# Fitting a minibinder to a thioredoxin-like surface

A cysteine, the first in a Cys-x-x-Cys motif, sits just ahead of a helix at our binding site. The target is a thioredoxin-like fold domain-containing protein from Alphaproteobacteria, and its partner is an 86-residue helical minibinder.

Target sequence: MAAKRTIEIFSTGCDVCAELVAQVRQAACDSCEVSVHAMQDADVAARAKALSIRALPAVVIDGTLADCCTGRGVDLAVLRNLGLGRA

Starting binder: SSAERRAVARRIERLFERVAPRLAEKYGESVRRSLERMLRRIFEKGSIEEMRRFEELLEELLRNGSEELFRQLQLHAYMAGAERRQ

Predicted structure:
Amino acid sequence: MAAKRTIEIFSTGCDVCAELVAQVRQAACDSCEVSVHAMQDADVAARAKALSIRALPAVVIDGTLADCCTGRGVDLAVLRNLGLGRA
Amino acid sequence: SSAERRAVARRIERLFERVAPRLAEKYGESVRRSLERMLRRIFEKGSIEEMRRFEELLEELLRNGSEELFRQLQLHAYMAGAERRQ
Repeated sequence: MAAKRTIEIFSTGCDVCAELVAQVRQAACDSCEVSVHAMQDADVAARAKALSIRALPAVVIDGTLADCCTGRGVDLAVLRNLGLGRA
Repeated sequence: SSAERRAVARRIERLFERVAPRLAEKYGESVRRSLERMLRRIFEKGSIEEMRRFEELLEELLRNGSEELFRQLQLHAYMAGAERRQ
């Protein structure tokens, strides 16, 4: 039995971030819990610092910062290798 | 100081006027809107030190418009003032 995966997306609310959120949600399955954190919130900024996030937008899967997000978007293959939406 | 902060802000505004059109032409108008949000945030929340760092990153972005630098600049703007208020 697979445990639920926690997927956290750190977003500024811009169009690029909204597209990334949509792509991740589309790839997610019933065992994925997707949370979107708005960086405008000070508590979210503190969490991003604790997770050693170095660029935005960012995706964290089960506490592990995914090396998914270079330049123009998200590499879904990287996220799938970390457990996103495995079927 | 107030004078020092104003000087840094003016330099940032001048850089923005040069960077924004180049990046918008290359990557689309959403990039301009993102840069505008970043400026607003750093001017409202940033310490002088955070503003100087933003200036440095923006200068690098003007010379080398890599998308990775843009994403790092975005993080810096949104982390400004998270630990304290000016």

Every structure and binding outcome here is predicted from a modelled interface, not measured. Substitutions are always in the binder, and each candidate is built from and compared with the best design so far.

## 1. Arg71→Phe and Met79→Trp

What happens when two aromatic rings enter helix 4?

Result: The modelled interface deteriorates sharply, leaving no reliable pose. Binder Arg71 originally hydrogen-bonds to the backbone of target Leu56, Pro57 and Cys69, while Met79 rests on target Ala45 and Lys49. Lost side-chain hydrogen bonds or added bulk could be responsible.

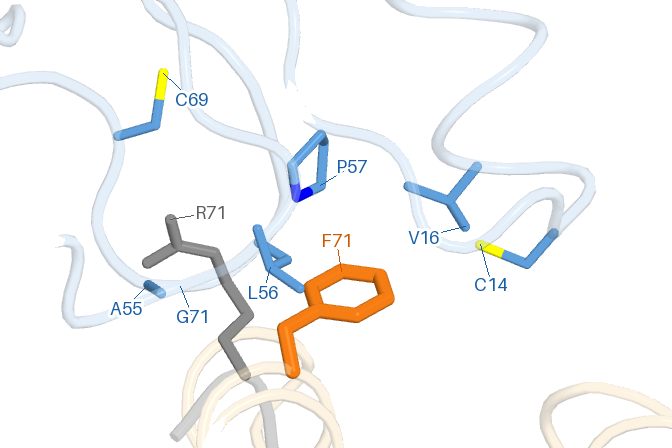
Arg71→Phe near target Leu56, Pro57 and Cys69, with the old side chain gray, the new one orange and target residues blue. Here and below, any dashes link polar atoms that lie close in one sampled model; the text counts only contacts that most of the models share.

## 2. Arg41→Phe and His76→Leu

Does it help to make these two polar positions hydrophobic?

Result: The predicted effect is strongly negative. Binder Arg41 only grazes target Met39 and Gln40, and binder His76 has no steady partner, so the contacts do not explain why the pose becomes uncertain.

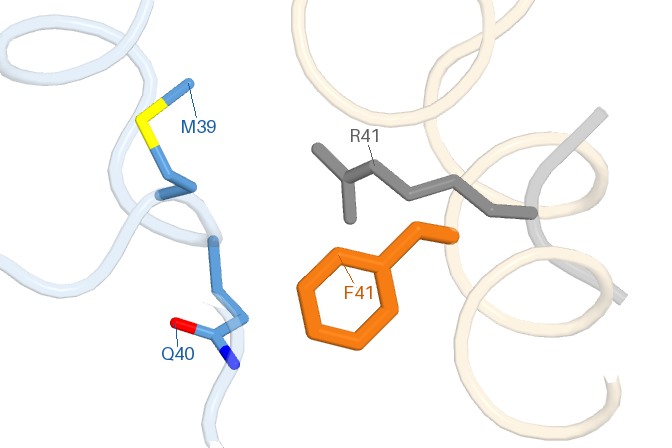
Arg41→Phe beside target Met39 and Gln40.

## 3. Tyr27→Glu and Arg33→Lys

What if a ring becomes an acid, and one base replaces another?

Result: The modelled interaction gets much weaker, with no settled placement. Binder Tyr27 brushes target Arg72 in the starting design, and Arg33 forms a salt bridge with target Asp15. Lysine may miss arginine's geometry, or the ring may matter more than its light contact suggests.

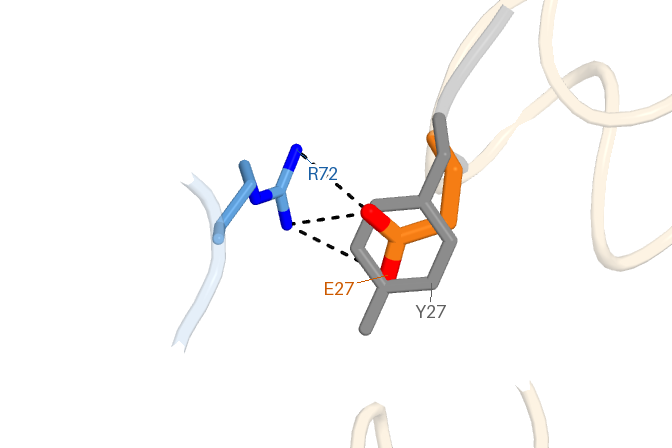
Tyr27→Glu beside target Arg72.

## 4. Gln72→Asn, Gln74→Val and Leu75→Val

How does helix 4 fare with three shorter side chains?

Result: The trio is expected to reduce affinity greatly, and no dependable pose emerges. Binder Gln72 is peripheral, but Gln74 hydrogen-bonds to the backbone of target Leu56, and Leu75 covers the target's Ile53–Leu56 loop. Valines plausibly reach too little of this surface and suit a helix poorly.

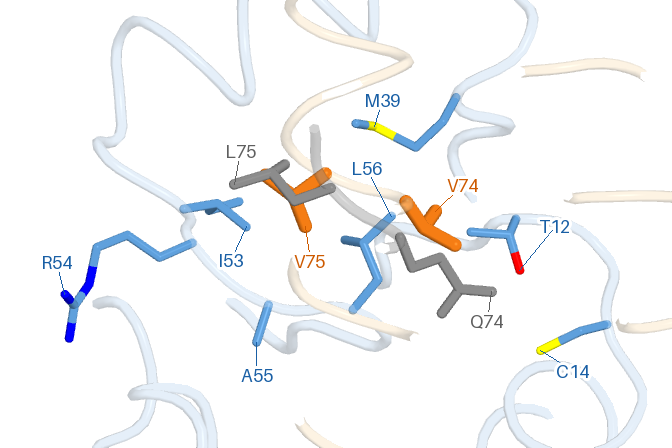
Leu75→Val and Gln74→Val with target Thr12 and Ile53–Leu56.

## 5. Glu68→Lys, Tyr78→Asp and Glu83→Asp

What comes of rearranging the charges?

Result: The modelled interface deteriorates severely and loses its definition. Binder Glu68 hardly meets the target, whereas Tyr78 lies against target Thr12, Met39 and Gln40, and Glu83 pairs with target Lys49. Short aspartates may preserve neither interaction.

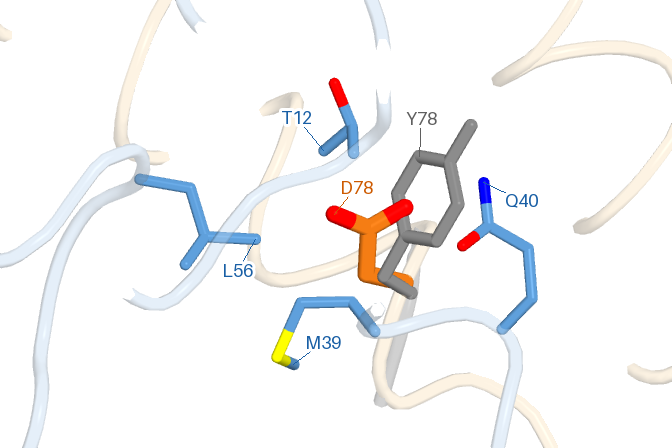
Tyr78→Asp laid onto the earlier pose, near target Thr12, Met39 and Gln40.

## 6. Tyr78→His and Glu83→Phe

Suppose both positions carry rings instead: better or worse?

Result: A large loss of affinity is predicted, without a trustworthy pose. Histidine offers less surface to target Thr12, Met39 and Gln40, and phenylalanine cannot form the salt bridge to target Lys49. Either could contribute.

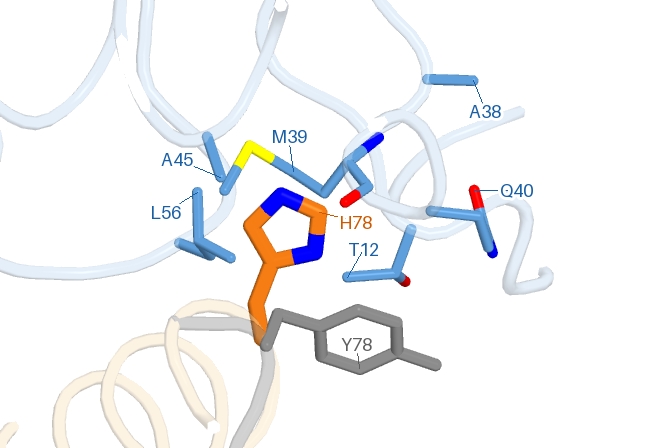
Tyr78→His laid onto the earlier pose, near target Thr12, Met39 and Gln40.

## 7. Glu67→Gln and Leu75→Lys

Would a more positive helix 4 suit the site?

Result: The predicted effect is heavily negative, and the binder's placement becomes unclear. Gln67 gives up the charge that pairs with target Arg72. Lys75 brings a charge to where leucine meets target Ile53–Leu56, probably a poor match for a largely nonpolar loop that also holds an arginine.

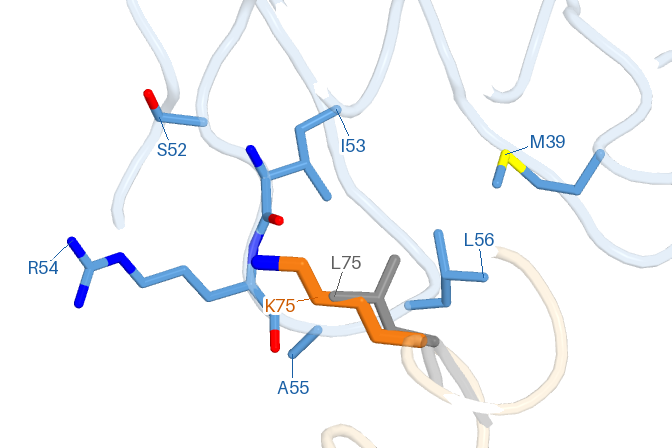
Leu75→Lys laid onto the earlier pose, beside target Ile53–Leu56.

## 8. Arg71→Met and Tyr78→Ser

Can methionine and serine take over these two jobs?

Result: The modelled interaction gets far weaker, with no convincing pose. Methionine's side chain cannot donate hydrogen bonds to the target backbone, and serine lacks the ring that meets target Thr12, Met39 and Gln40. Their costs cannot be separated.

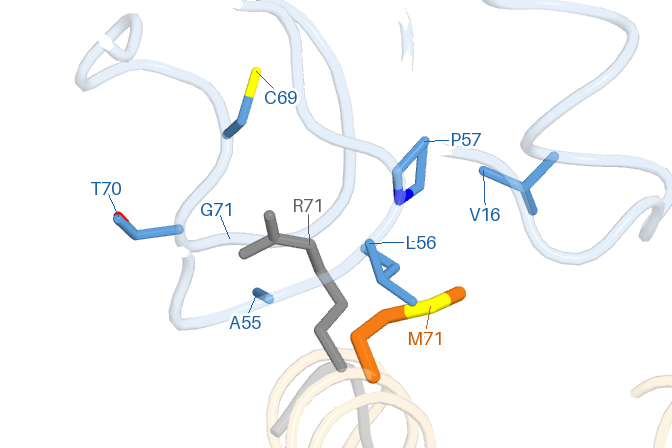
Arg71→Met near target Leu56, Pro57 and Cys69.

## 9. Ser34→Asp and Glu67→Met

What if helix 2 gains an acid while helix 4 loses one?

Result: The modelled interface improves, and both substitutions are kept. Where Ser34 skims target Cys14, Asp34 sits against it and hydrogen-bonds to the backbone of target Asp15 and Val16. It appears to cap that helix's start, perhaps offsetting the nearby like charge of Asp15. Binder Met67 loses the salt bridge but still touches target Gly71 and Arg72, adding Val16.

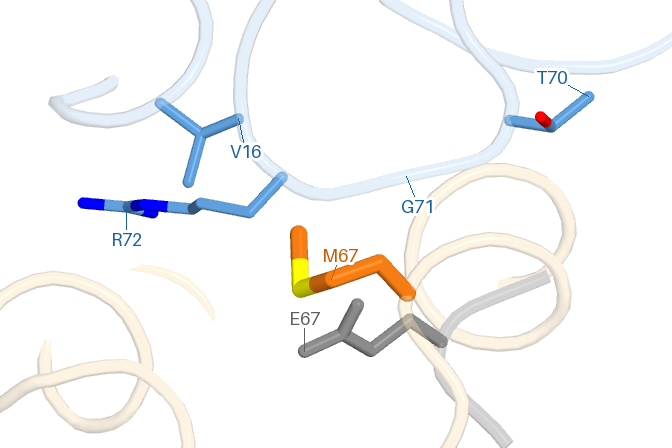
Glu67→Met with target Val16, Gly71 and Arg72.

## 10. Arg41→Val and Leu75→Phe

What follows from shrinking one side chain and enlarging another?

Result: This pair is expected to enhance affinity and is carried forward. Binder Phe75 meets the same target Ile53–Leu56 loop as leucine, possibly covering it more fully. Val41 has no steady contact, while binder Val31 gains one with target Arg72. Neither substitution is tested alone.

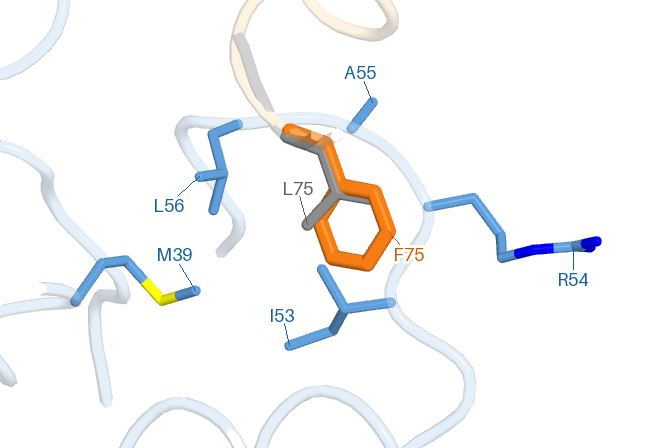
Leu75→Phe beside target Met39 and Ile53–Leu56.

## 11. Met67→Gln and Arg85→Lys

Do two swaps of roughly similar size matter?

Result: The predicted effect is negative, so neither stays. Binder Gln67 keeps target Arg72 but loses Gly71, and Lys85 drops faint contacts with target Gln40 and Ala42. Binder Asp34 also loses its bond to the backbone of target Asp15, suggesting a wider shift.

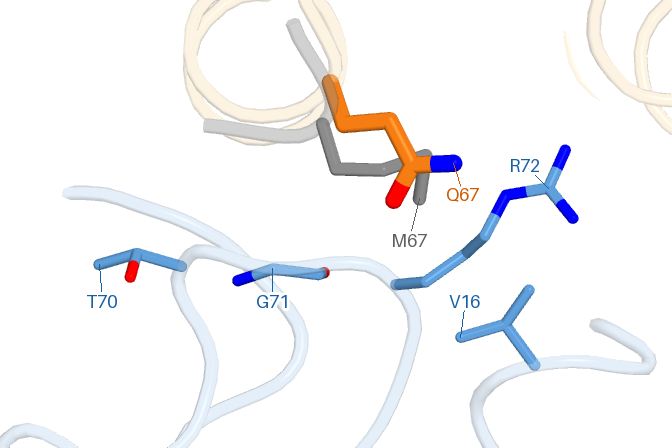
Met67→Gln near target Gly71 and Arg72.

## 12. Val31→Ala and Arg37→Gly

How does helix 2 respond to trimming?

Result: The modelled interaction gets weaker, and the candidate is set aside. Binder Ala31 loses valine's contact with target Arg72 and scarcely reaches Val16. Gly37 removes a salt bridge to target Asp15, though this pair cannot show which loss matters.

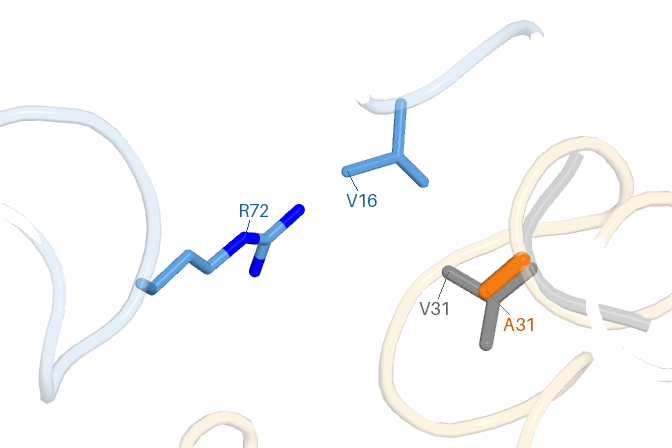
Val31→Ala with target Val16 and Arg72.

## 13. Met67→Tyr and Gln74→Trp

What do large aromatics bring to these positions?

Result: The modelled interface is about as good as before, and the best design so far stands. Tyr67 retains target Gly71 and Arg72. Trp74 retains target Thr12 and Leu56, without glutamine's hydrogen bond. Gains at binder Tyr78 may balance losses at binder Tyr27, Ser30 and Val31.

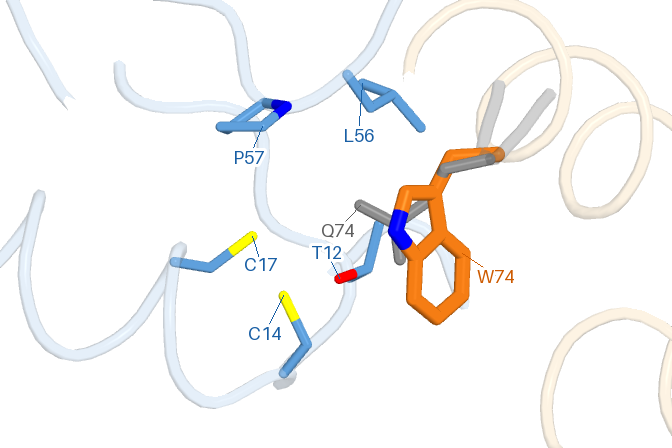
Gln74→Trp near target Thr12, Cys14 and Leu56.

## 14. Val31→Leu and Val41→Phe

What happens when two valines grow?

Result: The predicted effect is positive, and both are retained. Binder Leu31 reaches target Val16 as well as Arg72, and Phe41 finds target Gln40. Binder Phe75 and Met79 also gain target Met39. Longer reach probably helps, and Phe41, part of candidate 2, is evidently acceptable in this setting.

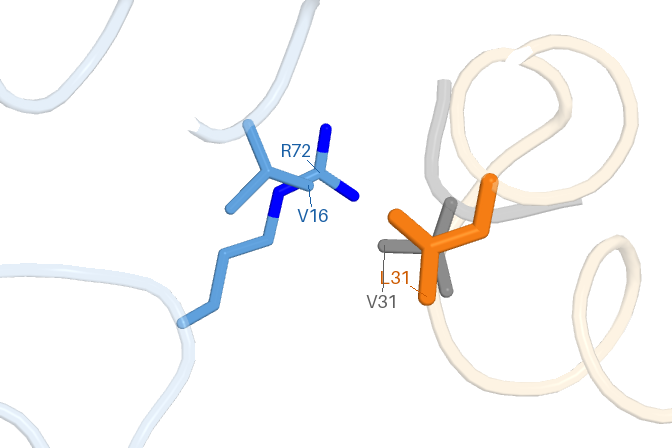
Val31→Leu with target Val16 and Arg72.

## 15. Arg37→Gly, Gln74→Met and Tyr78→Phe

What is the effect of removing three polar groups?

Result: The modelled interaction gets stronger, and all three substitutions stay. Met74 gives up hydrogen bonds to target Thr12 and Leu56 but touches both and adds Cys14. Phe78 holds target Thr12 and Gln40 without a hydroxyl. Better nonpolar packing may outweigh any cost of losing the salt bridge from binder Arg37 to target Asp15.

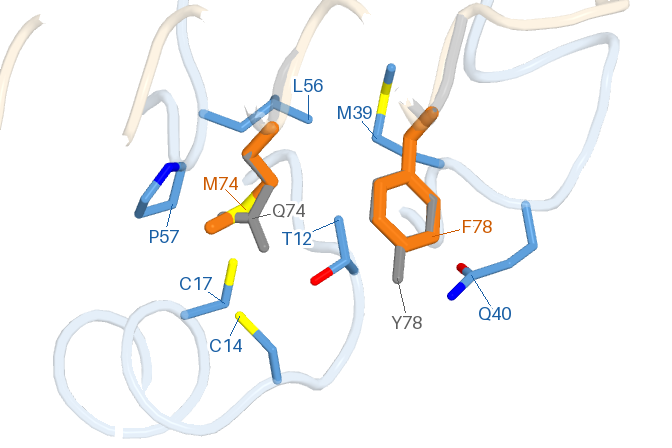
Gln74→Met and Tyr78→Phe with target Thr12, Cys14, Gln40 and Leu56.

## 16. Ser30→Ala, Glu68→Ile and Ala82→Met

Does more hydrophobic surface at the rim change anything?

Result: Predicted affinity is essentially unchanged, and none is adopted. Ile68 now rests on target Thr70, and Met82 on target Ala45 and Ala46, while Ala30 loses a hydrogen bond to target Arg72. These effects may cancel, or each may be small.

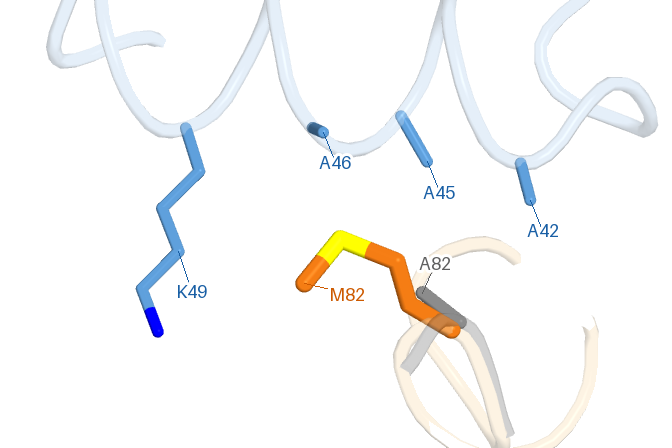
Ala82→Met near target Ala42, Ala45 and Ala46.

## 17. Asp34→Met, Phe41→Gln and Phe70→Val

What if an acid and two rings are replaced together?

Result: The modelled interface deteriorates greatly. Binder Met34 touches target Thr12, abandoning Cys14 and the backbone bonds to Asp15 and Val16. Gln41 loses target Gln40, and Val70 loses a faint contact with target Val16. The missing helix cap is a plausible cause, though not an isolated one.

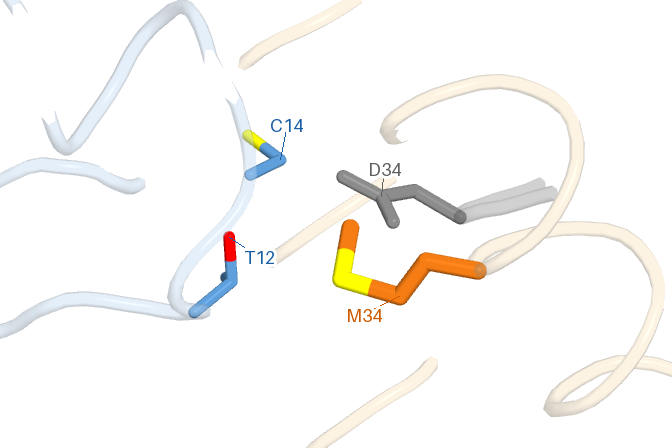
Asp34→Met near target Thr12 and Cys14, with the old binder laid onto the new pose.

## 18. Ser30→Leu, Asp34→Val and Phe78→Leu

How do branched aliphatic side chains serve here?

Result: They are expected to reduce affinity steeply, and no credible pose remains. The new side chains cannot reproduce the hydrogen bonds from binder Ser30 to target Arg72 or from Asp34 to the target backbone. Leu78 may also cover target Thr12 and Gln40 less well.

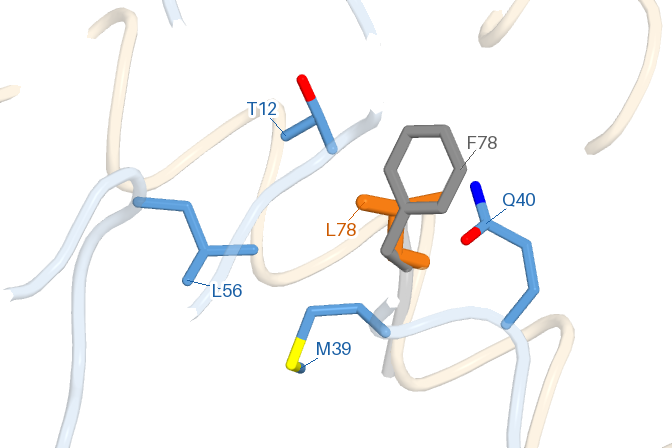
Phe78→Leu near target Thr12, Met39 and Gln40.

## 19. Phe75→Tyr and Phe78→Tyr

What does a hydroxyl on each ring do?

Result: The predicted effect is about neutral, so the phenylalanines stay. Binder Tyr75 adds hydrogen bonds to target Arg54 and the Ile53 backbone but loses Met39. Tyr78 keeps the same partners. The new bonds may only repay the cost of shedding water.

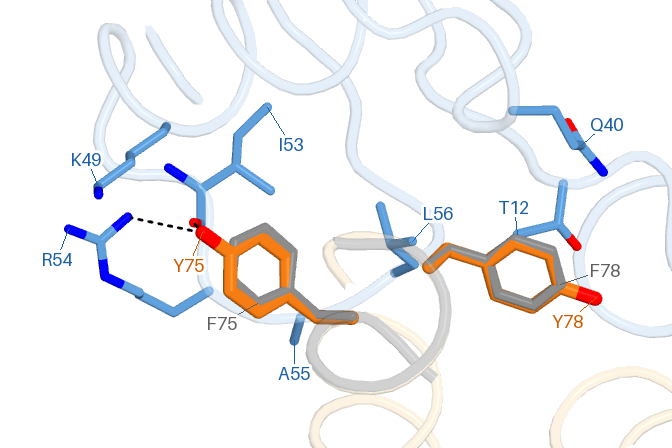
Phe75→Tyr and Phe78→Tyr with target Thr12, Gln40, Ile53 and Arg54.

## What does this target want?

Candidate 15 is the best overall, with a modelled interaction far stronger than at the start. It carries Val31→Leu, Ser34→Asp, Arg37→Gly, Arg41→Phe, Glu67→Met, Gln74→Met, Leu75→Phe and Tyr78→Phe.

Final binder: SSAERRAVARRIERLFERVAPRLAEKYGESLRRDLEGMLRFIFEKGSIEEMRRFEELLEELLRNGSMELFRQLMFHAFMAGAERRQ

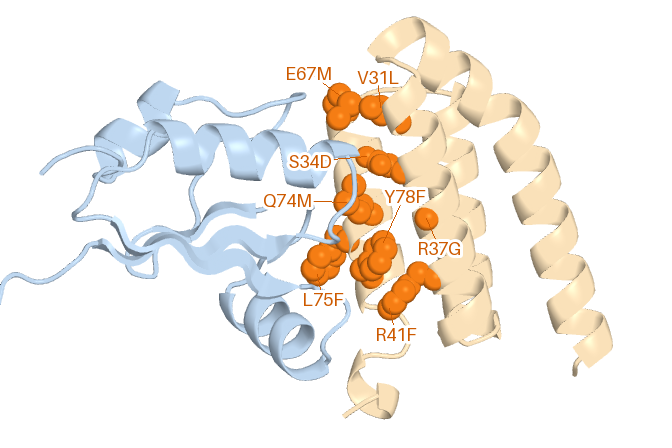
The final complex, with the target pale blue, the binder pale orange and side chains that differ from the start as orange spheres.

Because substitutions come in groups, each positional preference is an inference. On binder helix 4, the predictions favor an aromatic ring at 75 over target Ile53–Leu56 and another at 78 against target Thr12 and Gln40, with phenylalanine or tyrosine serving. They also favor keeping Arg71 for bonds to the target backbone, with Met74 near target Cys14 and Met67 against target Gly71 and Arg72. Binder Met79 and Glu83 remain as partners for target Lys49.

On helix 2, they favor Asp34 at the backbone of target Asp15 and Val16, supported by hydrophobic Leu31 and Phe41. The salt bridge from binder Arg37 appears dispensable, and extra rim contacts bring no clear gain. The predictions argue against combinations that put nonpolar side chains at binder positions 34 or 71, or small or charged ones at 75 or 78.